The target is a transcriptional repressor from Mesorhizobium sp. VK22E, and the sequence used here may be just one domain of it.

Target sequence: MIFRPTDEKPSSCSQKLTRNQRLVLEAIEQATRPIGAYDILKKLHSLGLRSPIQVYRATEKLIAYGTIHRVEKLNAFVPCSHLHPQGRHLTVLAVCDCCGKVMELHDGAMEKEINQLAGRANLTVTDSTLEVNVLCADCAGR

Starting nanobody sequence: QVQLVESGGGLVQPGRSLRLSCAASGYTIDHQSMAWYRQAPGKQRELVASIFRFGSTQYADSVKGRFTISRDNGKNTVYLQMNSLKPEDTAVYYCNVRYTQYWGQGTQVTVSS

The two are predicted to dock like this:
């Protein structure tokens, strides 16, 4: 949904997912690590997804709906947390160089700086994603 | 601002049950991936249970069959029902919005005679 219904249904935009879109989203959410298109296809083959094109069409729509993020470094997907949906145009994806774990980070000050930078160039930010290479706490502790 | 507040921890005897609660504010948990983690002294924080967007769940092998994660969208709260508690379940239990920096403060669970 989502989007995030409460006790009341949302009053405006809701994206209804097709069966394939829901299956792909569930596979991405249930993965313990970022998951790529071929691994999604392998997981869903018995449920009727037969080609990578079906997975790519689903992920394209899910990205457009804001329900998943593409992690460019890994050529893989993670679910979107929707932590700050109002007015937020910056998502930071911290990708561990050692183990490949991904964390979604949000920072209002960074978002303001990006919007101000774009504004000085007479641009309006509609969406932005920043990938940051990191070393996670688990990997740092070894 | 997103806040997660855990409650329901305590001292219990082995074999007893506890129910932990994680109340969220500033964030609607309906159709979101939420998790419980735990951390014992001197150990890494470990994933205990997850509940996903459409209600499916996953559990660590050490708690499978004993613990149940659930949520109440009306109360914007995630629960962890912990049955048949063992001394090795002693830890601080944390609620988390999966894949994010947002954690609760933790609630202590101590299983001891």
């Amino acid at each position: 949904m989502i989007f995030r219904p409460t006790d009341e249904k949302p009053s405006s935009c809701s994206q209804k997912l097709t069966r394939n879109q829901r299956l792909v989203l569930e596979a991405i959410e249930q993965a313990t690590r970022p998951i790529g298109a071929y691994d999604i296809l392998k997981k869903l083959h018995s449920l009727g997804l037969r080609s990578p094109i079906q997975v790519y069409r689903a992920t394209e729509k899910l990205i457009a709906y804001g329900t998943i993020h593409r992690v460019e470094k890994l050529n893989a997907f993670v679910p979107c947390s929707h932590l700050h949906p109002q007015g937020r145009h910056l998502t930071v994806l911290a990708v561990c160089d050692c183990c490949g774990k991904v964390m979604e980070l949000h920072d209002g000050a960074m978002e303001k700086e990006i919007n101000q930078l774009a504004g000085r160039a007479n641009l309006t930010v509609t969406d932005s994603t920043l990938e940051v290479n990191v070393l996670c706490a688990d990997c740092a502790g070894r | 601002q997103v806040q997660l507040v855990e409650s329901g921890g305590g001292l219990v005897q082995p074999g007893r049950s506890l129910r932990l609660s994680c109340a969220a504010s500033g964030y609607t948990i309906d159709h979101q991936s939420m998790a419980w983690y735990r951390q014992a002294p001197g150990k890494q924080r470990e994933l205990v249970a997850s509940i996903f967007r459409f209600g499916s769940t996953q559990y660590a092998d050490s708690v499978k069959g004993r613990f149940t994660i659930s949520r109440d969208n009306g109360k914007n709260t995630v629960y962890l029902q912990m049955n048949s508690l063992k001394p090795e379940d002693t830890a601080v239990y944390y609620c988390n919005v999966r894949y994010t920096q947002y954690w609760g403060q933790g609630t202590q669970v101590t299983v001891s005679s």

The site spans a helical stretch of the target (R22, L25, E26, E29, Q30), the following loop (T32 to P34), a strand and loop from V78 to L83, and a segment from V102 to H106. Residues are numbered sequentially along each chain, with no antibody numbering scheme. All structures and effects on binding described here are computed predictions, not measurements. Each variant is built on and compared with the reference, meaning the best design so far.

The variant Y99->W, in the binder's CDR3, comes out ahead in the prediction. Tyrosine rests on target P79 and hydrogen bonds to the A31 backbone. Tryptophan gives up that bond but spreads across T32, R33, P34, V78, P79 and V102, keeping the backbone pairing with E104. Binder R98 picks up a bond to the A31 backbone, while binder Q58 loses one to the Q30 backbone. The larger ring probably helps by covering more of a largely nonpolar patch. This variant becomes the reference.

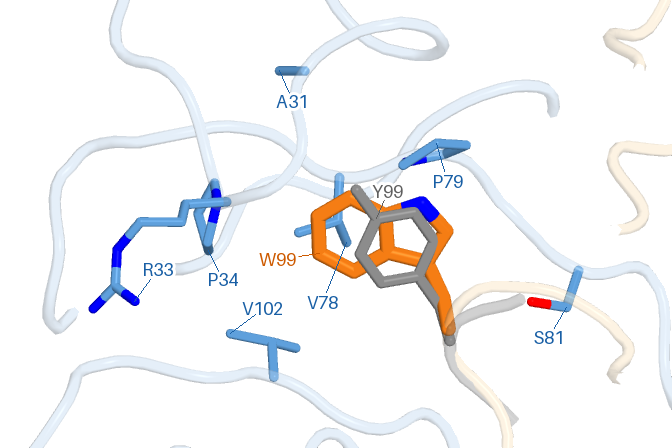
Y99->W near target R33, P34, V78, P79 and V102, with the old side chain in gray, the new one in orange and target residues in blue. The close-ups each come from a single predicted structure, whose polar contacts are dashed; a bond that most other predictions lack is treated as absent in the text.

With S56->T in CDR2, the prediction is essentially unchanged. Serine hydrogen bonds to target Q30, whereas threonine only grazes it. That bond seems to matter little on its own, and the reference keeps serine.

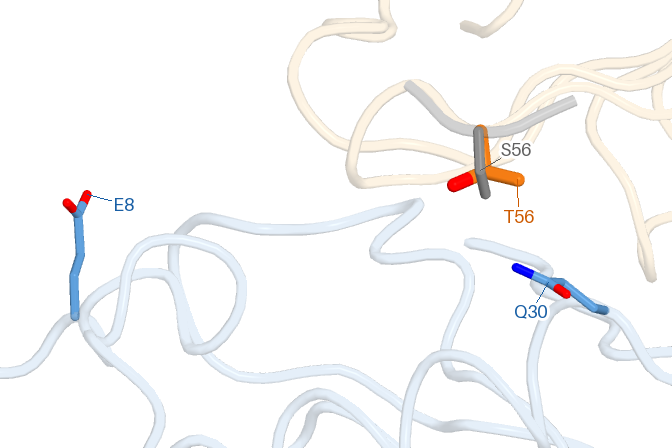
S56->T with target E8 and Q30.

Combining Q58->Y in CDR2 with Y102->M in CDR3 leaves the design behind in the prediction. Glutamine lies against target Q30, but the tyrosine replacing it finds no stable contact. Methionine still meets target L83, and binder Q101 adds contact with M103. Either the lost Q30 contact or the missing ring at 102 could be responsible, and neither substitution is kept.

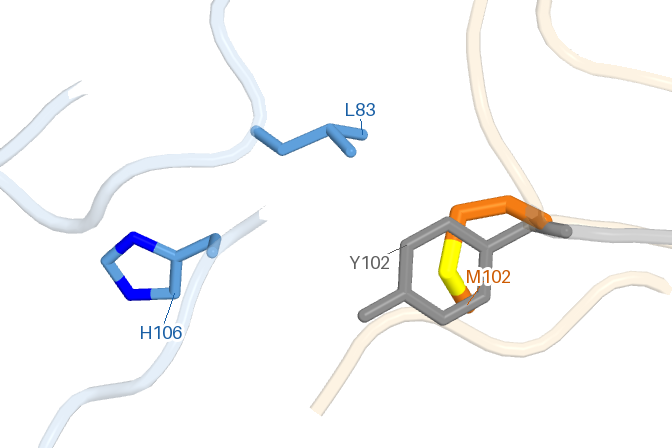
Y102->M with target L83 and H106.

The CDR2 pair F52->T and S56->T also comes out behind. T52 still touches target E29 and Q30, though with a much smaller side chain. T56 trades the hydrogen bond to Q30 for one to E26 and sits against both. Elsewhere, binder Q32 bonds to the target S81 backbone and W99 loses touch with T32. Since S56->T alone makes little difference, suspicion falls on position 52.

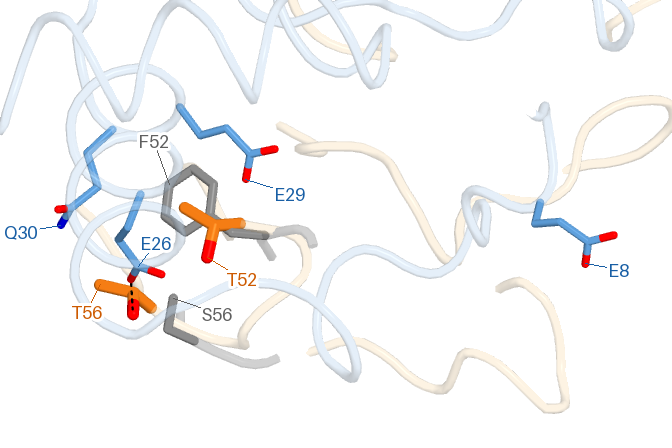
F52->T and S56->T with target E26, E29 and Q30.

F52->T by itself falls behind in the prediction, supporting that suspicion. Phenylalanine covers target E29 and Q30, but threonine reaches only E29. Binder S56 switches its bond from Q30 to E26, Q32 again bonds to S81, and W99 slips off V102. Glutamate and glutamine have nonpolar methylene groups beneath their polar tips, and a flat ring probably covers these better than a short, branched side chain.

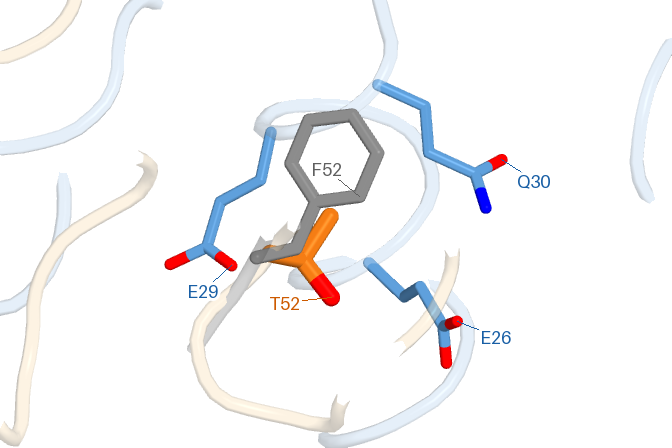
F52->T with target E26, E29 and Q30.

In CDR3, Q101->I comes out level with the reference. Glutamine contacts target L105, and isoleucine adds M103, while binder W99 loses V102. A nonpolar side chain looks well matched to these neighbors but brings no net predicted benefit, so glutamine stays.

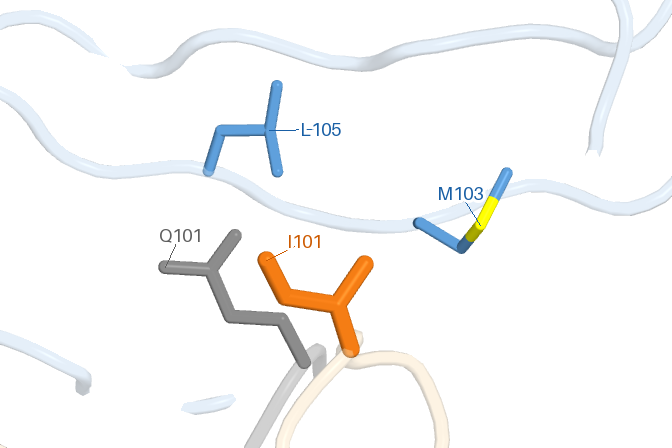
Q101->I with target M103 and L105.

The prediction puts F52->Y with T100->N behind the reference. Tyrosine preserves the contacts with target E29 and Q30. In CDR3, threonine lies against target L83, whereas asparagine turns to S81, hydrogen bonding to its side chain and backbone. Binder W99 again loses V102. Leaving L83 may cost more than the new bonds return, since polar groups must shed water to pair up, but the added hydroxyl at 52 could also be at fault.

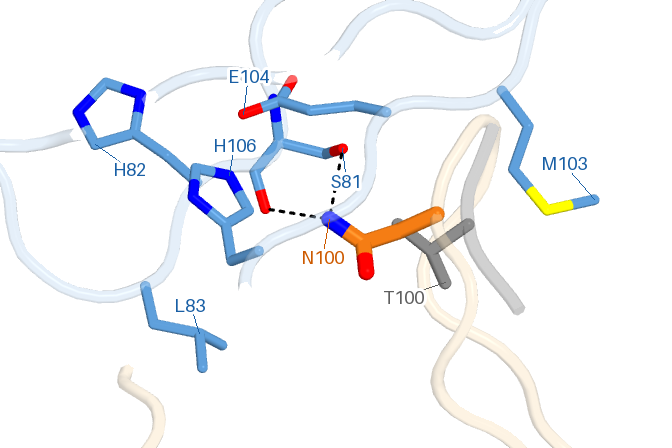
T100->N with target S81, H82, L83 and E104.

Q32->R, in CDR1, makes no real difference to the prediction. Both side chains rest against target H82, and arginine's extra length and positive charge find no new partner. The reference is unchanged.

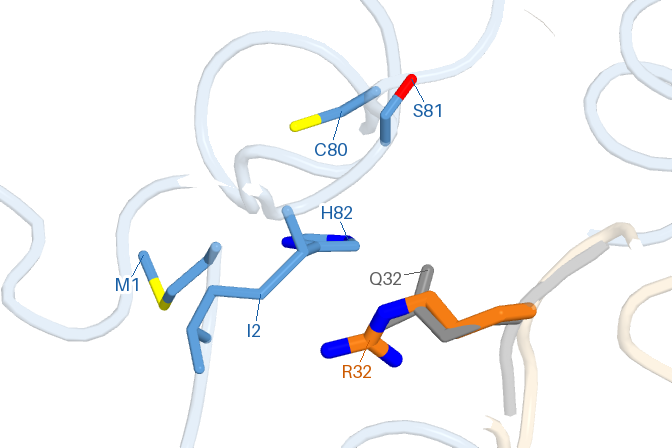
Q32->R with target C80, S81 and H82.

Together, the CDR3 substitutions R98->K and Y102->W come out about even with the reference. Arginine hydrogen bonds to the backbone of target E29 and A31, while lysine holds no lasting contact. Tryptophan keeps L83 and also reaches H106. Either arginine's bonds are worth little or the larger ring makes up for them. The pair is not carried forward.

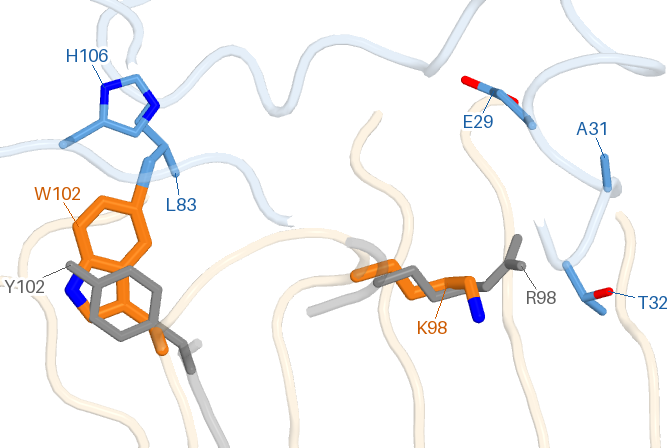
R98->K and Y102->W with target E29, A31, L83 and H106.

Q101->L is a tie in the prediction. Like isoleucine, leucine adds target M103 to the existing L105 contact, and this time binder W99 keeps V102. Extra nonpolar contact at this position thus appears to count for little.

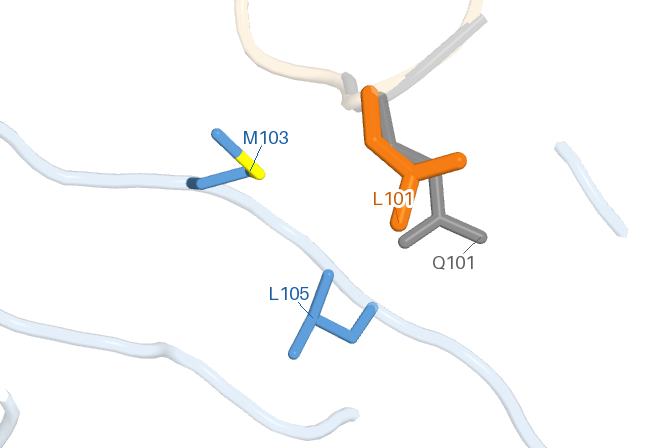
Q101->L with target M103 and L105.

A variant carrying Q32->N and F54->D comes out behind. Asparagine leaves target H82 and bonds to the S81 backbone. In CDR2, F54 lies across R22, L25 and E26 of the target helix, and aspartate gives up this packing while placing a negative charge near E26. Binder Q58 regains its Q30 backbone bond, and W99 loses V102. Lost packing and repulsion at 54 are plausible causes, though the pair does not isolate them.

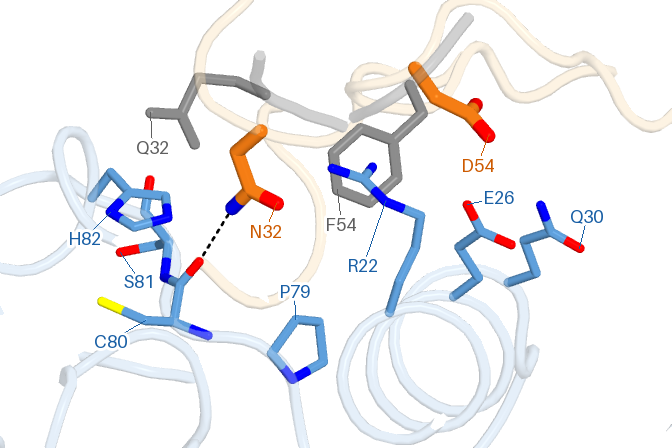
F54->D and Q32->N with target R22, E26, S81 and H82.

F52->N trails the reference in the prediction. Like threonine, asparagine keeps target E29 but loses Q30, and binder S56 and W99 lose their hold on Q30 and V102, respectively. New backbone bonds from binder Q32 to S81 and from Q58 to Q30 do not rescue it. Again, a small polar side chain seems a poor substitute for the ring.

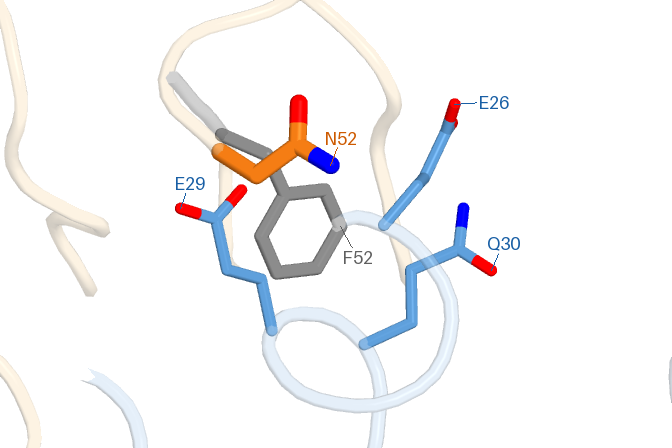
F52->N with target E26, E29 and Q30.

With F54->I, the design lands behind in the prediction. Isoleucine retains target E26 but no longer reaches R22 or L25. Binder R53 gains a bond to the T67 backbone, and S56 loses its bond to Q30. Being nonpolar is apparently not enough here: the breadth of the ring seems to be what spans the helix surface.

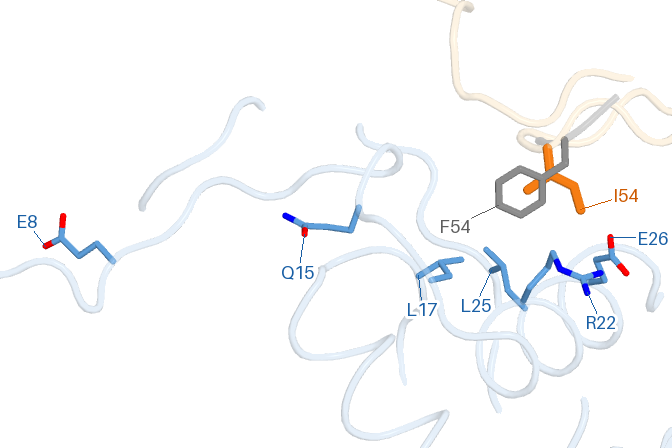
F54->I with target R22, L25 and E26.

F54->R comes out behind as well. Arginine only brushes target L17 and E26, giving up the ring's packing across the helix, and binder W99 loses V102. Although a positive charge might seem a good match for E26, no salt bridge forms. Lost coverage is the explanation that fits all three replacements at 54.

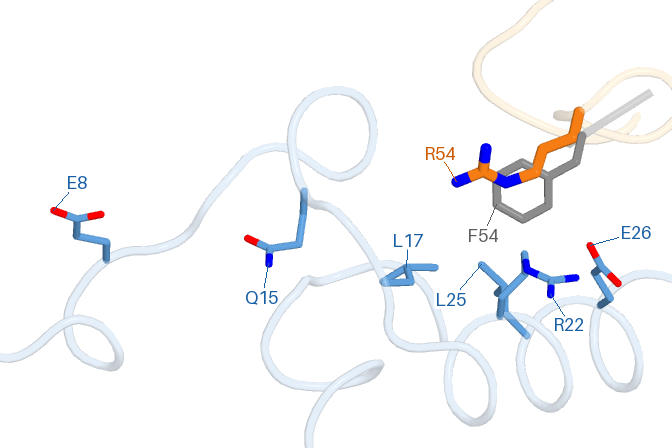
F54->R with target L17, R22, L25 and E26.

For T100->I, the prediction places the variant behind. Isoleucine keeps target L83 and adds S81 and E104, while binder Q101 gains M103. These contacts do not explain the setback. A larger nonpolar group may sit poorly among polar neighbors, but that is conjecture.

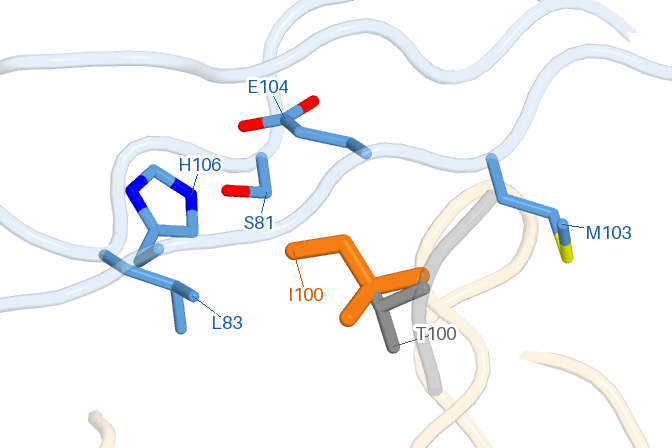
T100->I with target S81, L83 and E104.

Q32->L finishes level with the reference in the prediction. The side chain's contact shifts from target H82 to L83. Binder V2 also meets L83, and binder Y27 gains H82 and H84 but loses its bond to the S81 backbone. The gains and losses seem to cancel, so glutamine stays.

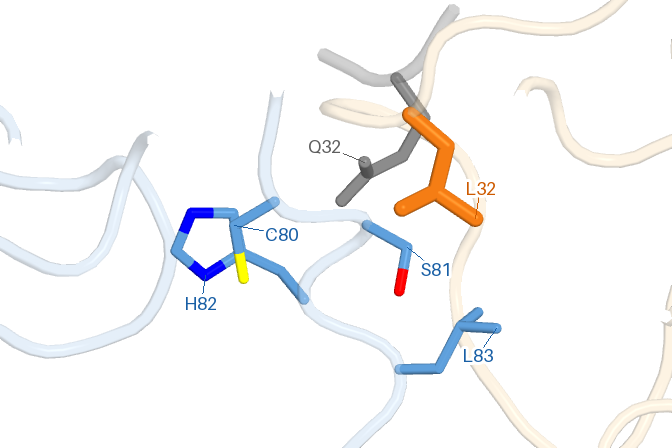
Q32->L with target S81, H82 and L83.

R53->S in CDR2, together with R98->M in CDR3, comes out ahead in the prediction. R53 lies against target E29 and forms a salt bridge with it. Serine replaces these with a short side-chain hydrogen bond, keeping the backbone bond to the same residue. Methionine gives up R98's bonds to the E29 and A31 backbone and only skims T32 and S81, while binder Q58 recovers its bond to the Q30 backbone. Removing two long, charged side chains may lower the cost of shedding water and fixing them in place, but neither substitution can be credited alone. Both are carried into the new reference.

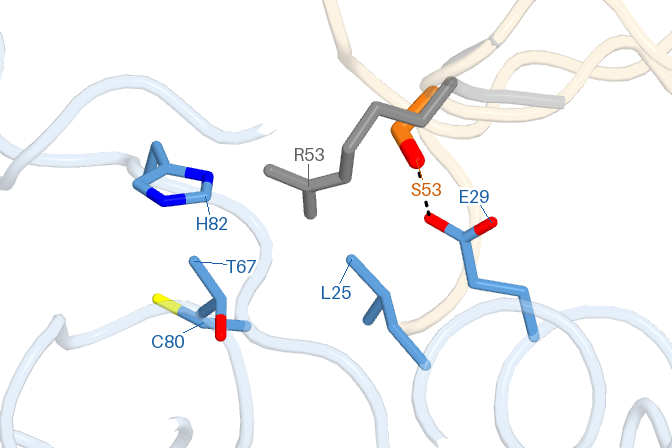
R53->S with target L25, E29 and T67.

Against that reference, F52->E with Y102->F comes out far behind. The complex can no longer be modelled reliably, so no new contacts can be read. In the reference, F52 covers target E29 and Q30, and Y102 rests on L83. Replacing a ring with a negative charge beside E29 is a likelier cause than removing tyrosine's hydroxyl, although the two are not tested separately.

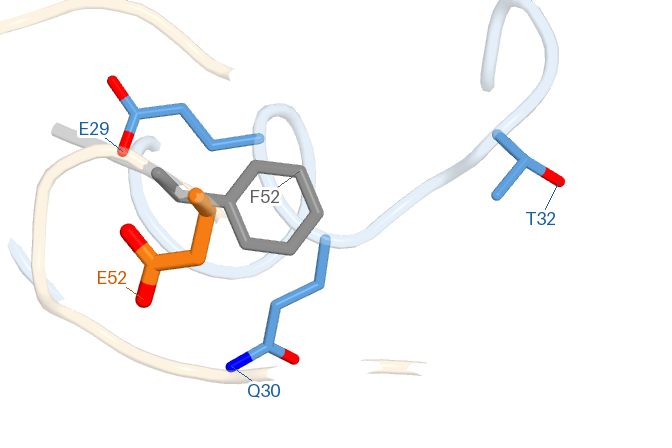
F52->E with target E29, Q30 and T32.

The best design overall therefore carries R53->S, R98->M and Y99->W. It comes out far ahead of the starting nanobody in the prediction, with moderate confidence in its modelled interface.

Final sequence: QVQLVESGGGLVQPGRSLRLSCAASGYTIDHQSMAWYRQAPGKQRELVASIFSFGSTQYADSVKGRFTISRDNGKNTVYLQMNSLKPEDTAVYYCNVMWTQYWGQGTQVTVSS

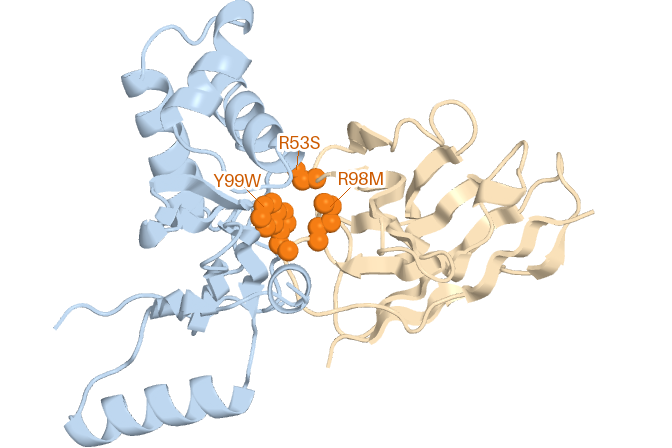
The whole final complex, with the target in pale blue, the binder in pale orange and side chains that differ from the start as orange spheres.

For this target, the predictions favor a binder built around broad aromatic contacts. Tryptophan at binder position 99 covers the patch formed by target T32 to P34, V78, P79 and V102, while its backbone pairs with E104. Phenylalanine at 52 lies over E29 and Q30, and phenylalanine at 54 spans L17, R22, L25 and E26 in the final model. Around these, binder S53, S56 and Q58 supply hydrogen bonds to E29 and Q30, and binder Y27, T100 and Y102 gather around L83. Serine at 53 and methionine at 98 are favored as a pair over the two arginines. Binder positions 32 and 101 tolerate the single substitutions tried, with no predicted gain.

The predictions argue against giving up the rings at 52 and 54, placing acidic side chains beside target E26 or E29, or replacing T100 with something bulkier. They also caution against adding hydrogen bonds or salt bridges for their own sake, since several variants gain a polar contact and still fall behind, while the best design does without the salt bridge to E29.